The site on the HotDog ACOT-type domain of mouse mitochondrial acyl-coenzyme A thioesterase 10 posed a problem of mixed chemistry. Nonpolar side chains from helices and strands lay beside charged and polar groups, so a binder had to cover the former without leaving the latter stripped of water and short of hydrogen-bond partners. All structures and binding effects described here were modelled, and none has been tested by experiment.

Target sequence: SYIEVLLPLGTDPELRDKYVTVQNTVRFGRILEDLDSLGVLVCYMHNHNHSTNMSLLSIVTVLVDKIDMCKHSLSPEQDIKFTGHVSWVGNTTMEVKMKMFQLHDDETYWPVLDATFVMVAQDSE

Starting nanobody (VHH): EVKLVESGGGLVQPGGSLRLSCAASGGSYNTLYMGWYRQTPGKQRDLVADITRNGRTNYGDSVKGRFTISRDNTKNTVYLQMNSLKPEDTAVYYCARLEVHLFPGHFDPTLYWGQGTQVTVSS

The predicted pose of the binder on its target:
Amino acid sequence: SYIEVLLPLGTDPELRDKYVTVQNTVRFGRILEDLDSLGVLVCYMHNHNHSTNMSLLSIVTVLVDKIDMCKHSLSPEQDIKFTGHVSWVGNTTMEVKMKMFQLHDDETYWPVLDATFVMVAQDSE
Amino acid sequence: EVKLVESGGGLVQPGGSLRLSCAASGGSYNTLYMGWYRQTPGKQRDLVADITRNGRTNYGDSVKGRFTISRDNTKNTVYLQMNSLKPEDTAVYYCARLEVHLFPGHFDPTLYWGQGTQVTVSS
């Protein structure tokens, strides 16, 4: 159920232009949309691995429980790594914990954000 | 664009072994999993095995203990070692790869399929 997604802000200038303002800051609204999309992917992969019939379920975010910014600001020119996993499963709900890391000058990823989303699986019919 | 090429299928006697290979070109750092599905005429594709980017494996119940999925990241290739083959394993085997395409504010998963390779287990 663990997922990593790399957003190559450092190596893809065309993509970077879509995330970065004219003031050279990262558009945090786009990051929030990416986190929502990641939450859906995490739940989808969890359900795919555990059920032959779960493809009929739709998954939506119903609660953003927590978003914690770490001490580092987002760099517009460094790759971002998203990670996510299901941390808890209820009857129709899943808790998804997500993290963001950014590549630092020493070529290692440093934490920049932790998020916890609550997702609900619904009958798509 | 991701292209997948399967190889290694063929005719084999019951109890025999085959090794399937799936080479990928055009993939990215954002592959969520690679795997194998199989299909007999008139039925849906069934999961045989998959392997995630971090090496976690998953197997269908009917092949567990007999089939082993593995990968070689330097060749961008995934393998399916099929041992103790049974007539029930006869099917077209498809390689699958789940890639995440990046759009501003949206991660778009796309499942890519190979053309399939026939495996026939018969006396």

Residues are numbered sequentially along each chain, not by an antibody scheme. In the starting binder, Phe107 of the CDR3 loop lay among target Val5, Asp34, Ser37, Leu38, Leu41 and Phe82, while Asn30 of CDR1 hydrogen-bonded to the backbone of target Leu6. All mutations were in the binder, and each mutant was made from and compared with the best design so far, called the reference.

The first mutant combined tyrosine 33 to phenylalanine, leucine 98 to methionine, proline 104 to glycine and histidine 106 to glycine. Predicted binding was stronger, and it became the reference. Phe33 kept the packing on target Met45 and added His48, which also gained a hydrogen bond from binder Asp50. Residue 98 shifted from target Met45 to Tyr44. Gly104 gave up proline's packing on target Lys18 and Arg30, while Gly106 retained the backbone hydrogen bond to target Asp34, which required no side chain. No single mutation could be credited.

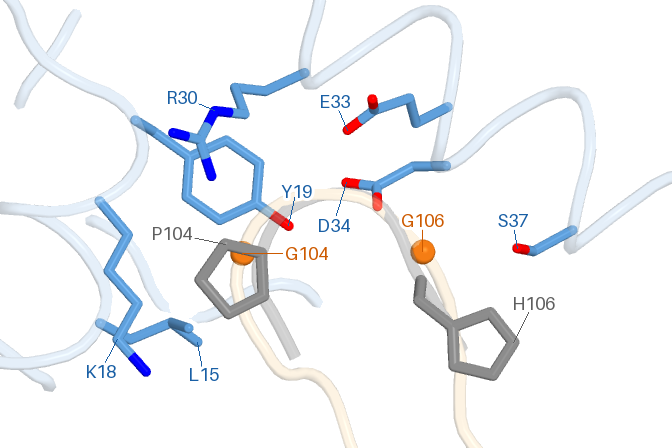
Proline 104 to glycine and histidine 106 to glycine near target Lys18, Arg30 and Asp34, with old side chains gray, new ones orange and target residues blue. Here and below, any dashes link polar atoms that lie close in one sampled model; the discussion ignores those that don't recur across predictions.

Phenylalanine 33 to serine with glycine 105 to asparagine scored far below the reference. Phe33 had rested on target Met45 and His48, and the Gly105 backbone had bonded to target Tyr19, but the mutant could not be placed reliably. Lost aromatic packing or a crowded loop may have been responsible.

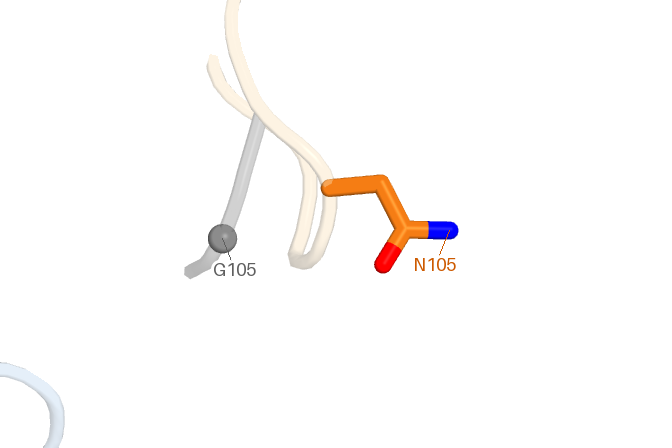
Glycine 105 to asparagine, with the old binder superimposed on the new pose.

With arginine 53 to serine and methionine 98 to leucine, predicted affinity was slightly higher, and both mutations were carried forward. Arg53 had only grazed target Glu4, and serine had no lasting partner. Leu98 lay loosely by target Tyr44 and Met45, where methionine had packed against Tyr44. Binder Leu32 replaced Val100 and Phe107 against target Leu41, and binder Leu102 reached target Val5. These exchanges did not clearly explain the small gain.

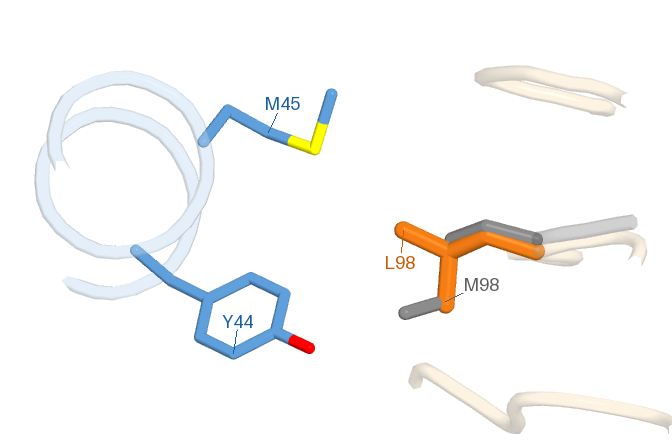
Methionine 98 to leucine beside target Tyr44 and Met45.

Asparagine 30 to tyrosine, glycine 105 to glutamate and phenylalanine 107 to asparagine together made the modelled interface deteriorate sharply. No dependable arrangement remained. The mutations put at risk the hydrogen bonds to target Leu6 and Tyr19 and removed the ring from a largely nonpolar pocket. Glutamate may also have been repelled by target Glu33 and Asp34.

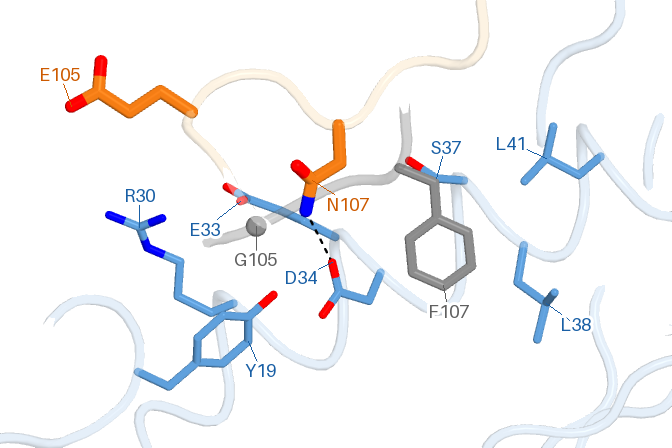
Phenylalanine 107 to asparagine and glycine 105 to glutamate, with target Tyr19, Glu33, Asp34, Leu38 and Leu41.

Leucine 98 to methionine with phenylalanine 103 to tyrosine left predicted binding about the same, and the reference stood. Met98 again packed against target Tyr44, while either ring at 103 merely skimmed target Leu15 and Lys18. Hydrogen bonds appeared from binder Asn54 to the target Tyr2 backbone and from binder Asn58 to target Asn49, but the bond to target Tyr19 disappeared. Gains and losses may have cancelled.

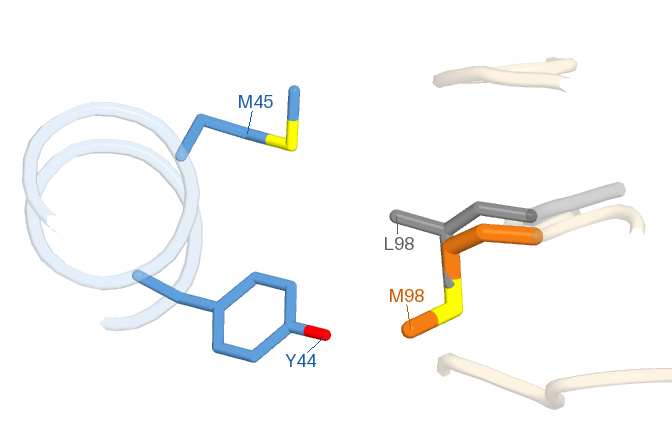
Leucine 98 to methionine beside target Tyr44 and Met45.

A mutant carrying arginine 56 to glutamate and phenylalanine 103 to tyrosine scored about level with the reference and was not kept. Neither residue at 56 engaged the target steadily, and Tyr103 stayed at the fringe of target Leu15 and Lys18, which may explain why a reversed charge and an added hydroxyl mattered so little. New packing elsewhere, including binder Tyr37 on target His48, brought no net benefit.

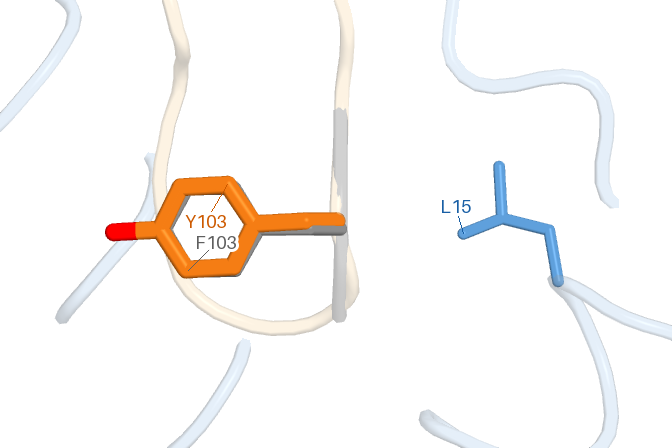
Phenylalanine 103 to tyrosine beside target Leu15.

When tyrosine 29 to phenylalanine, valine 100 to alanine and phenylalanine 103 to tyrosine were combined, predicted binding was much weaker, and the binder's position became uncertain. Tyr29 had leaned on target Pro8, and Val100 had brushed target Val5 and Leu41. Because Tyr103 had already been tolerated, suspicion fell on the other mutations, although such modest contacts hardly explained so large a loss.

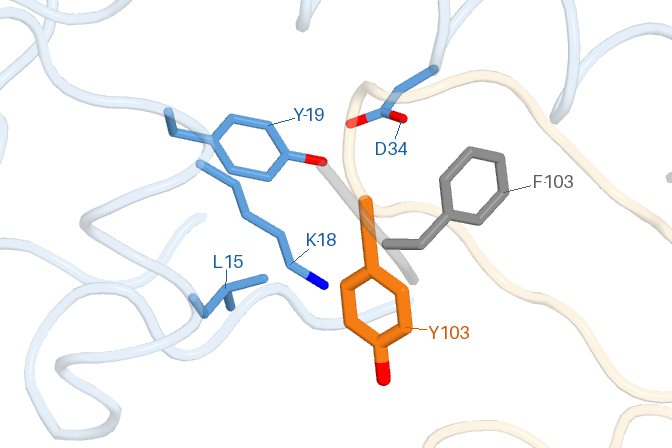
Phenylalanine 103 to tyrosine, with target Leu15, Lys18, Tyr19 and Asp34.

Tyrosine 29 to serine, threonine 31 to valine and glycine 104 to proline gave a mutant that greatly underperformed in silico, with no trustworthy binding geometry. Thr31 had lacked a regular partner, but serine removed the ring lying on target Pro8, and proline may have disturbed the backbone bond from Gly104 to target Arg30. The starting design had accommodated Pro104, however, so proline was not excluded outright.

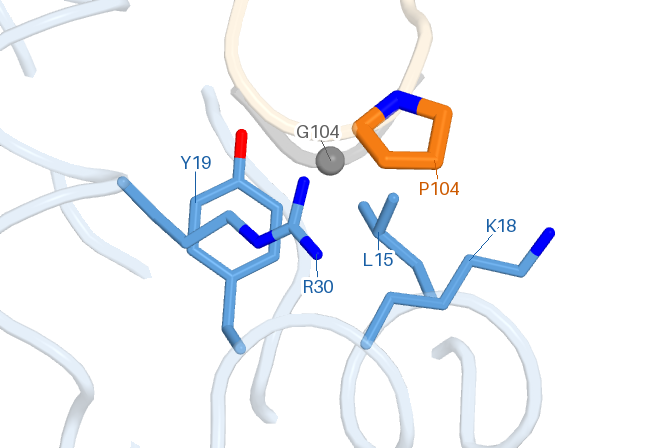
Glycine 104 to proline among target Leu15, Lys18, Tyr19 and Arg30.

The next mutant joined phenylalanine 33 to serine, leucine 102 to phenylalanine, glycine 104 to valine and phenylalanine 107 to tyrosine. Its predicted affinity was far lower, and its contacts could not be assigned with confidence. It lost the ring facing target Met45 and His48 while adding bulk to CDR3, including where Leu102 had fitted against target Val5 and Leu7. Both lost packing and crowding were plausible causes.

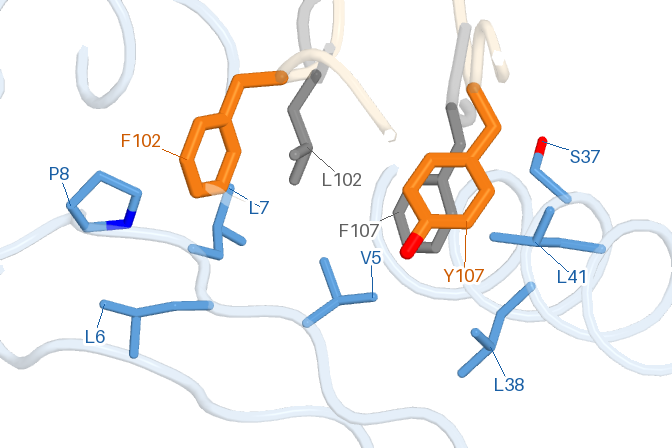
Phenylalanine 107 to tyrosine and leucine 102 to phenylalanine, with target Val5, Leu7, Leu38 and Leu41.

After tyrosine 29 to valine and glycine 105 to histidine, the modelled interface deteriorated. Val29 preserved the contact with target Pro8. His105 packed against and hydrogen-bonded to target Glu33, but the loop's backbone bonds to target Tyr19 and Arg30 were lost, as was packing by binder Leu32 on target Met45 and binder Leu102 on target Val5. The new side-chain bond apparently did not repay the disturbance around it.

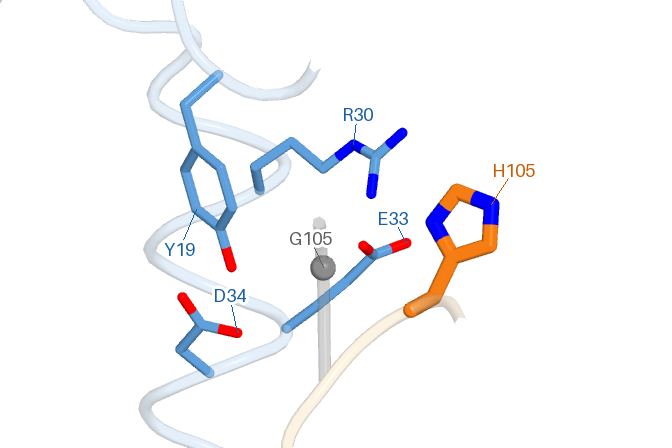
Glycine 105 to histidine near target Tyr19, Arg30, Glu33 and Asp34.

Glycine 105 to tryptophan with glycine 106 to histidine made predicted binding far weaker. The glycines had offered their backbones to target Tyr19 and Asp34, whereas the mutant found no well-defined seat. Since His106 had made the same Asp34 bond in the starting design, the bulky indole at 105 was the likelier obstacle.

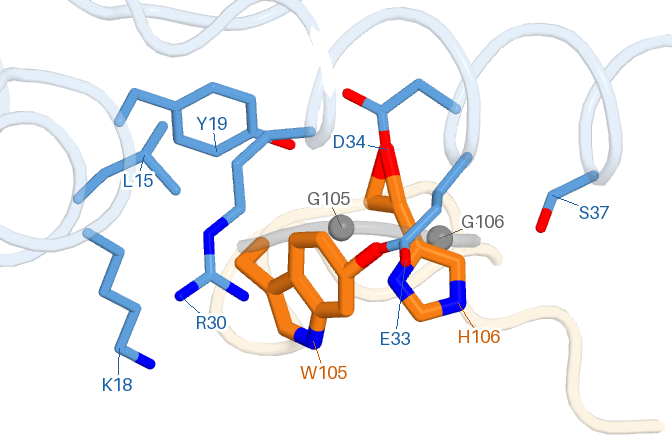
Glycine 105 to tryptophan and glycine 106 to histidine, with target Tyr19, Arg30, Glu33 and Asp34.

Pairing tyrosine 29 to phenylalanine with glycine 104 to valine produced a mutant that scored far below the reference and had no reliable placement. Phenylalanine could in principle have kept tyrosine's packing on target Pro8, whereas branched valine may have hindered the backbone's approach to target Arg30. Yet Phe29 had also featured in an earlier large loss, so neither mutation was cleared.

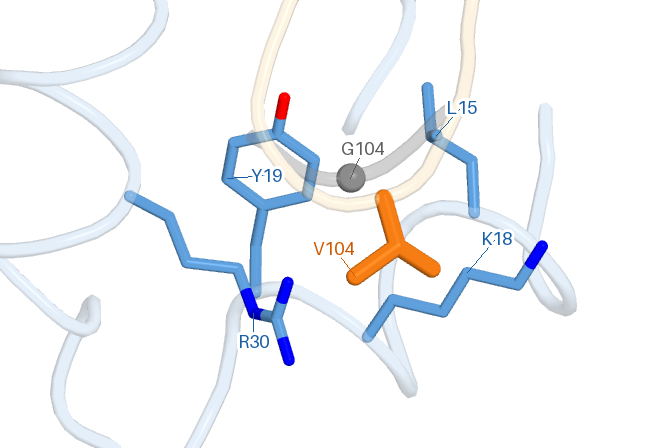
Glycine 104 to valine among target Leu15, Lys18, Tyr19 and Arg30.

For glycine 106 to histidine with phenylalanine 107 to tyrosine, predicted affinity was much lower. The old residues had bonded through their backbones to target Asp34 and Ser37; the new complex was too uncertain to read. Given the earlier accommodation of His106, the tyrosine hydroxyl was the stronger suspect, since it would need both room and a polar partner near target Val5, Leu38 and Phe82.

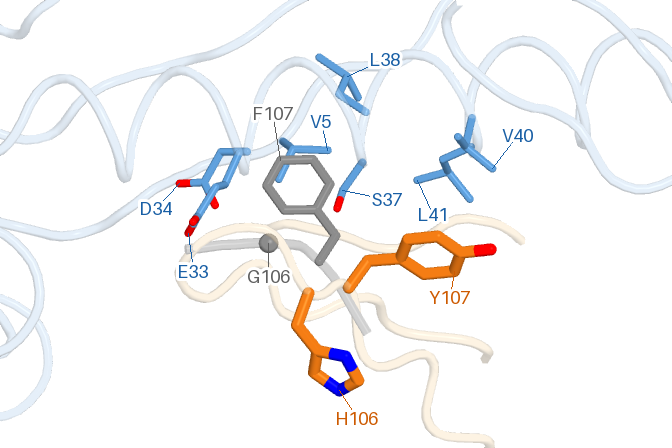
Phenylalanine 107 to tyrosine and glycine 106 to histidine, with target Val5, Asp34, Ser37 and Leu38.

The combination of valine 100 to alanine and proline 109 to leucine underperformed in silico. Leu109 met target Leu41 as proline had, but Ala100 lost valine's light touch on target Val5 and Leu41. Binder Leu32, Leu102 and Phe107 also lost packing on target Met45, Val5 and Asp34, respectively. New contacts, including a hydrogen bond from binder Tyr29 to target Thr11, seemingly could not offset this loosening.

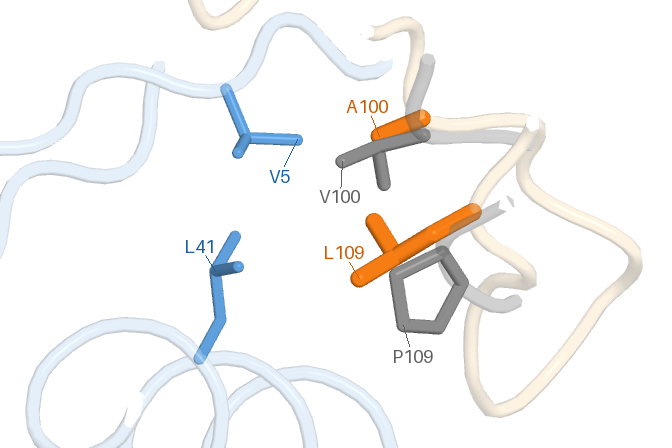
Proline 109 to leucine and valine 100 to alanine beside target Val5 and Leu41.

Tyrosine 29 to histidine, asparagine 30 to glutamate, aspartate 50 to valine and glycine 104 to aspartate were introduced together. The modelled interface deteriorated severely, leaving no credible pose. The replaced residues had supplied packing on target Val5, Leu6 and Pro8 and hydrogen bonds to target Leu6, His48 and Arg30. Valine could not reproduce aspartate's bond to His48, but the causes could not be separated.

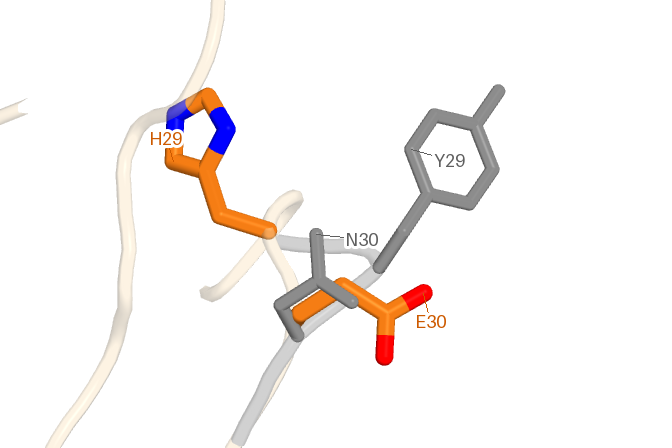
Asparagine 30 to glutamate and tyrosine 29 to histidine, with the old binder overlaid on the new pose.

With asparagine 30 to isoleucine and phenylalanine 107 to serine, predicted binding was far weaker, and the binder's orientation was unresolved. Isoleucine lacked the amide that had bonded to the target Leu6 backbone, and serine was probably too small and polar to replace a ring against target Val5, Leu38 and Phe82. Either loss might have sufficed.

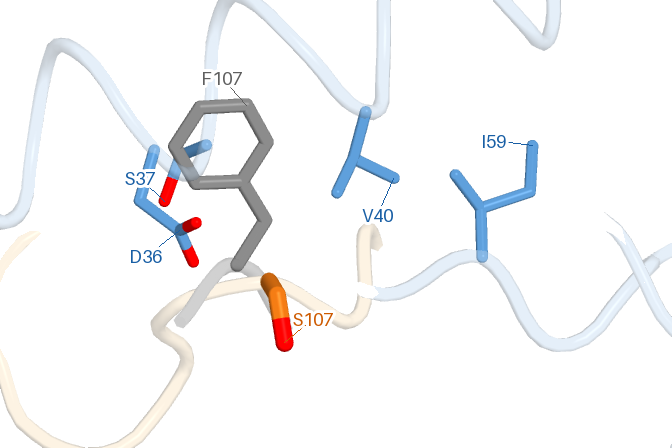
Phenylalanine 107 to serine, with the old binder overlaid on the new pose and target Asp36, Ser37, Val40 and Ile59 drawn.

A mutant with phenylalanine 33 to leucine, glycine 106 to threonine and phenylalanine 107 to asparagine scored far below the reference. It adopted no convincing binding mode. Loss of the Phe107 ring was again a plausible cause, although leucine also offered less surface to target Met45 and His48, and threonine may have strained the backbone facing target Asp34.

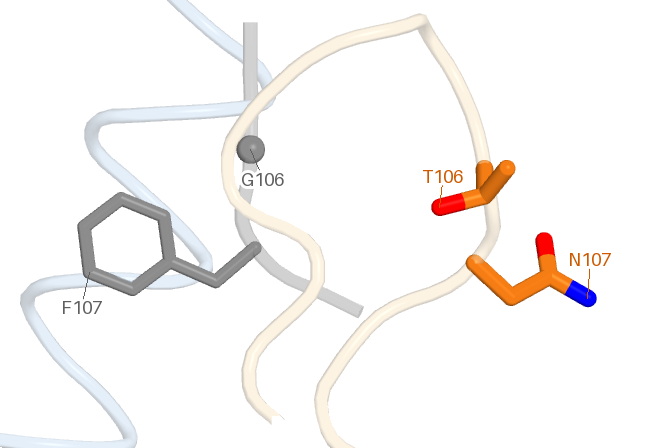
Phenylalanine 107 to asparagine and glycine 106 to threonine, with the old binder superimposed on the new pose.

Tyrosine 29 to proline, arginine 56 to glutamate and phenylalanine 103 to tyrosine gave a mutant that outperformed the reference in silico and replaced it. Pro29 gave up the contact with target Pro8, and Tyr103 remained marginal beside target Leu15 and Lys18. Residue 56, previously unengaged, now hydrogen-bonded to target Asn49, as did binder Asn58. Binder Val100 took over from Leu32 on target Leu41, and binder Leu102 reached target Leu15. Because Glu56 and Tyr103 together had been neutral, proline made the difference in this background, perhaps by restricting CDR1 and letting the binder settle differently.

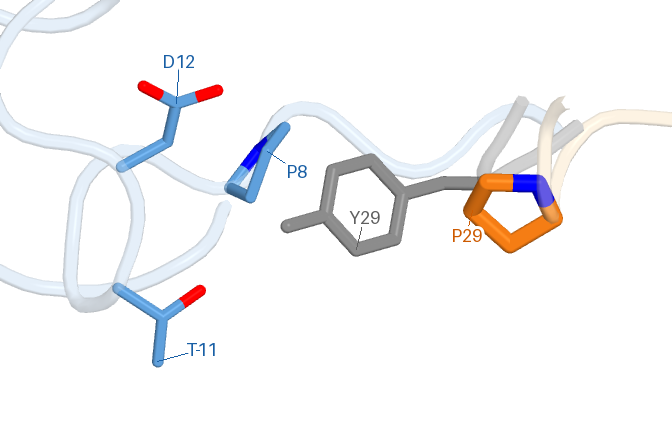
Tyrosine 29 to proline near target Pro8, Thr11 and Asp12.

This mutant was the best design overall and scored far above the start, although its modelled interface was only moderately confident. It differed from the start by Pro29, Phe33, Ser53, Glu56, Tyr103, Gly104 and Gly106.

Final nanobody: EVKLVESGGGLVQPGGSLRLSCAASGGSPNTLFMGWYRQTPGKQRDLVADITSNGETNYGDSVKGRFTISRDNTKNTVYLQMNSLKPEDTAVYYCARLEVHLYGGGFDPTLYWGQGTQVTVSS

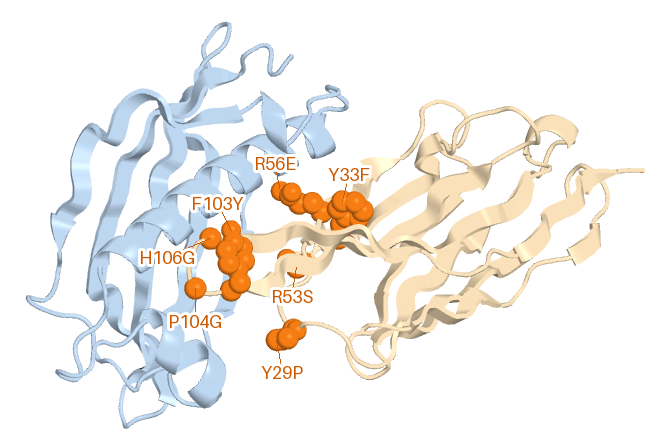
The whole final complex, with the target pale blue, the binder pale orange and side chains that differ from the start as orange spheres.

The predictions favored a binder with a nonpolar center built on Phe107, set among target Val5, Leu38, Leu41 and Phe82. Around it, aliphatic Val100 and Pro109 covered target Leu41, Leu102 covered target Val5, Leu7 and Leu15, and Leu32 and aromatic Phe33 shared target Met45. Amides and carboxylates supplied the polar contacts: binder Asn30 to the target Leu6 backbone, Asp50 to target His48, and Glu56 and Asn58 to target Asn49. Glycines were favored at binder positions 104 to 106, in a loop whose backbone bonded to target Asp34 and Ser37, and proline at 29 helped without steady contact.

The predictions disfavored every mutant that put a polar group at binder position 107, added side chains to the glycine stretch, shrank Phe33 or Val100, or replaced Asn30. Those mutations always came in company, so the warnings were firmer for the combinations than for any one residue.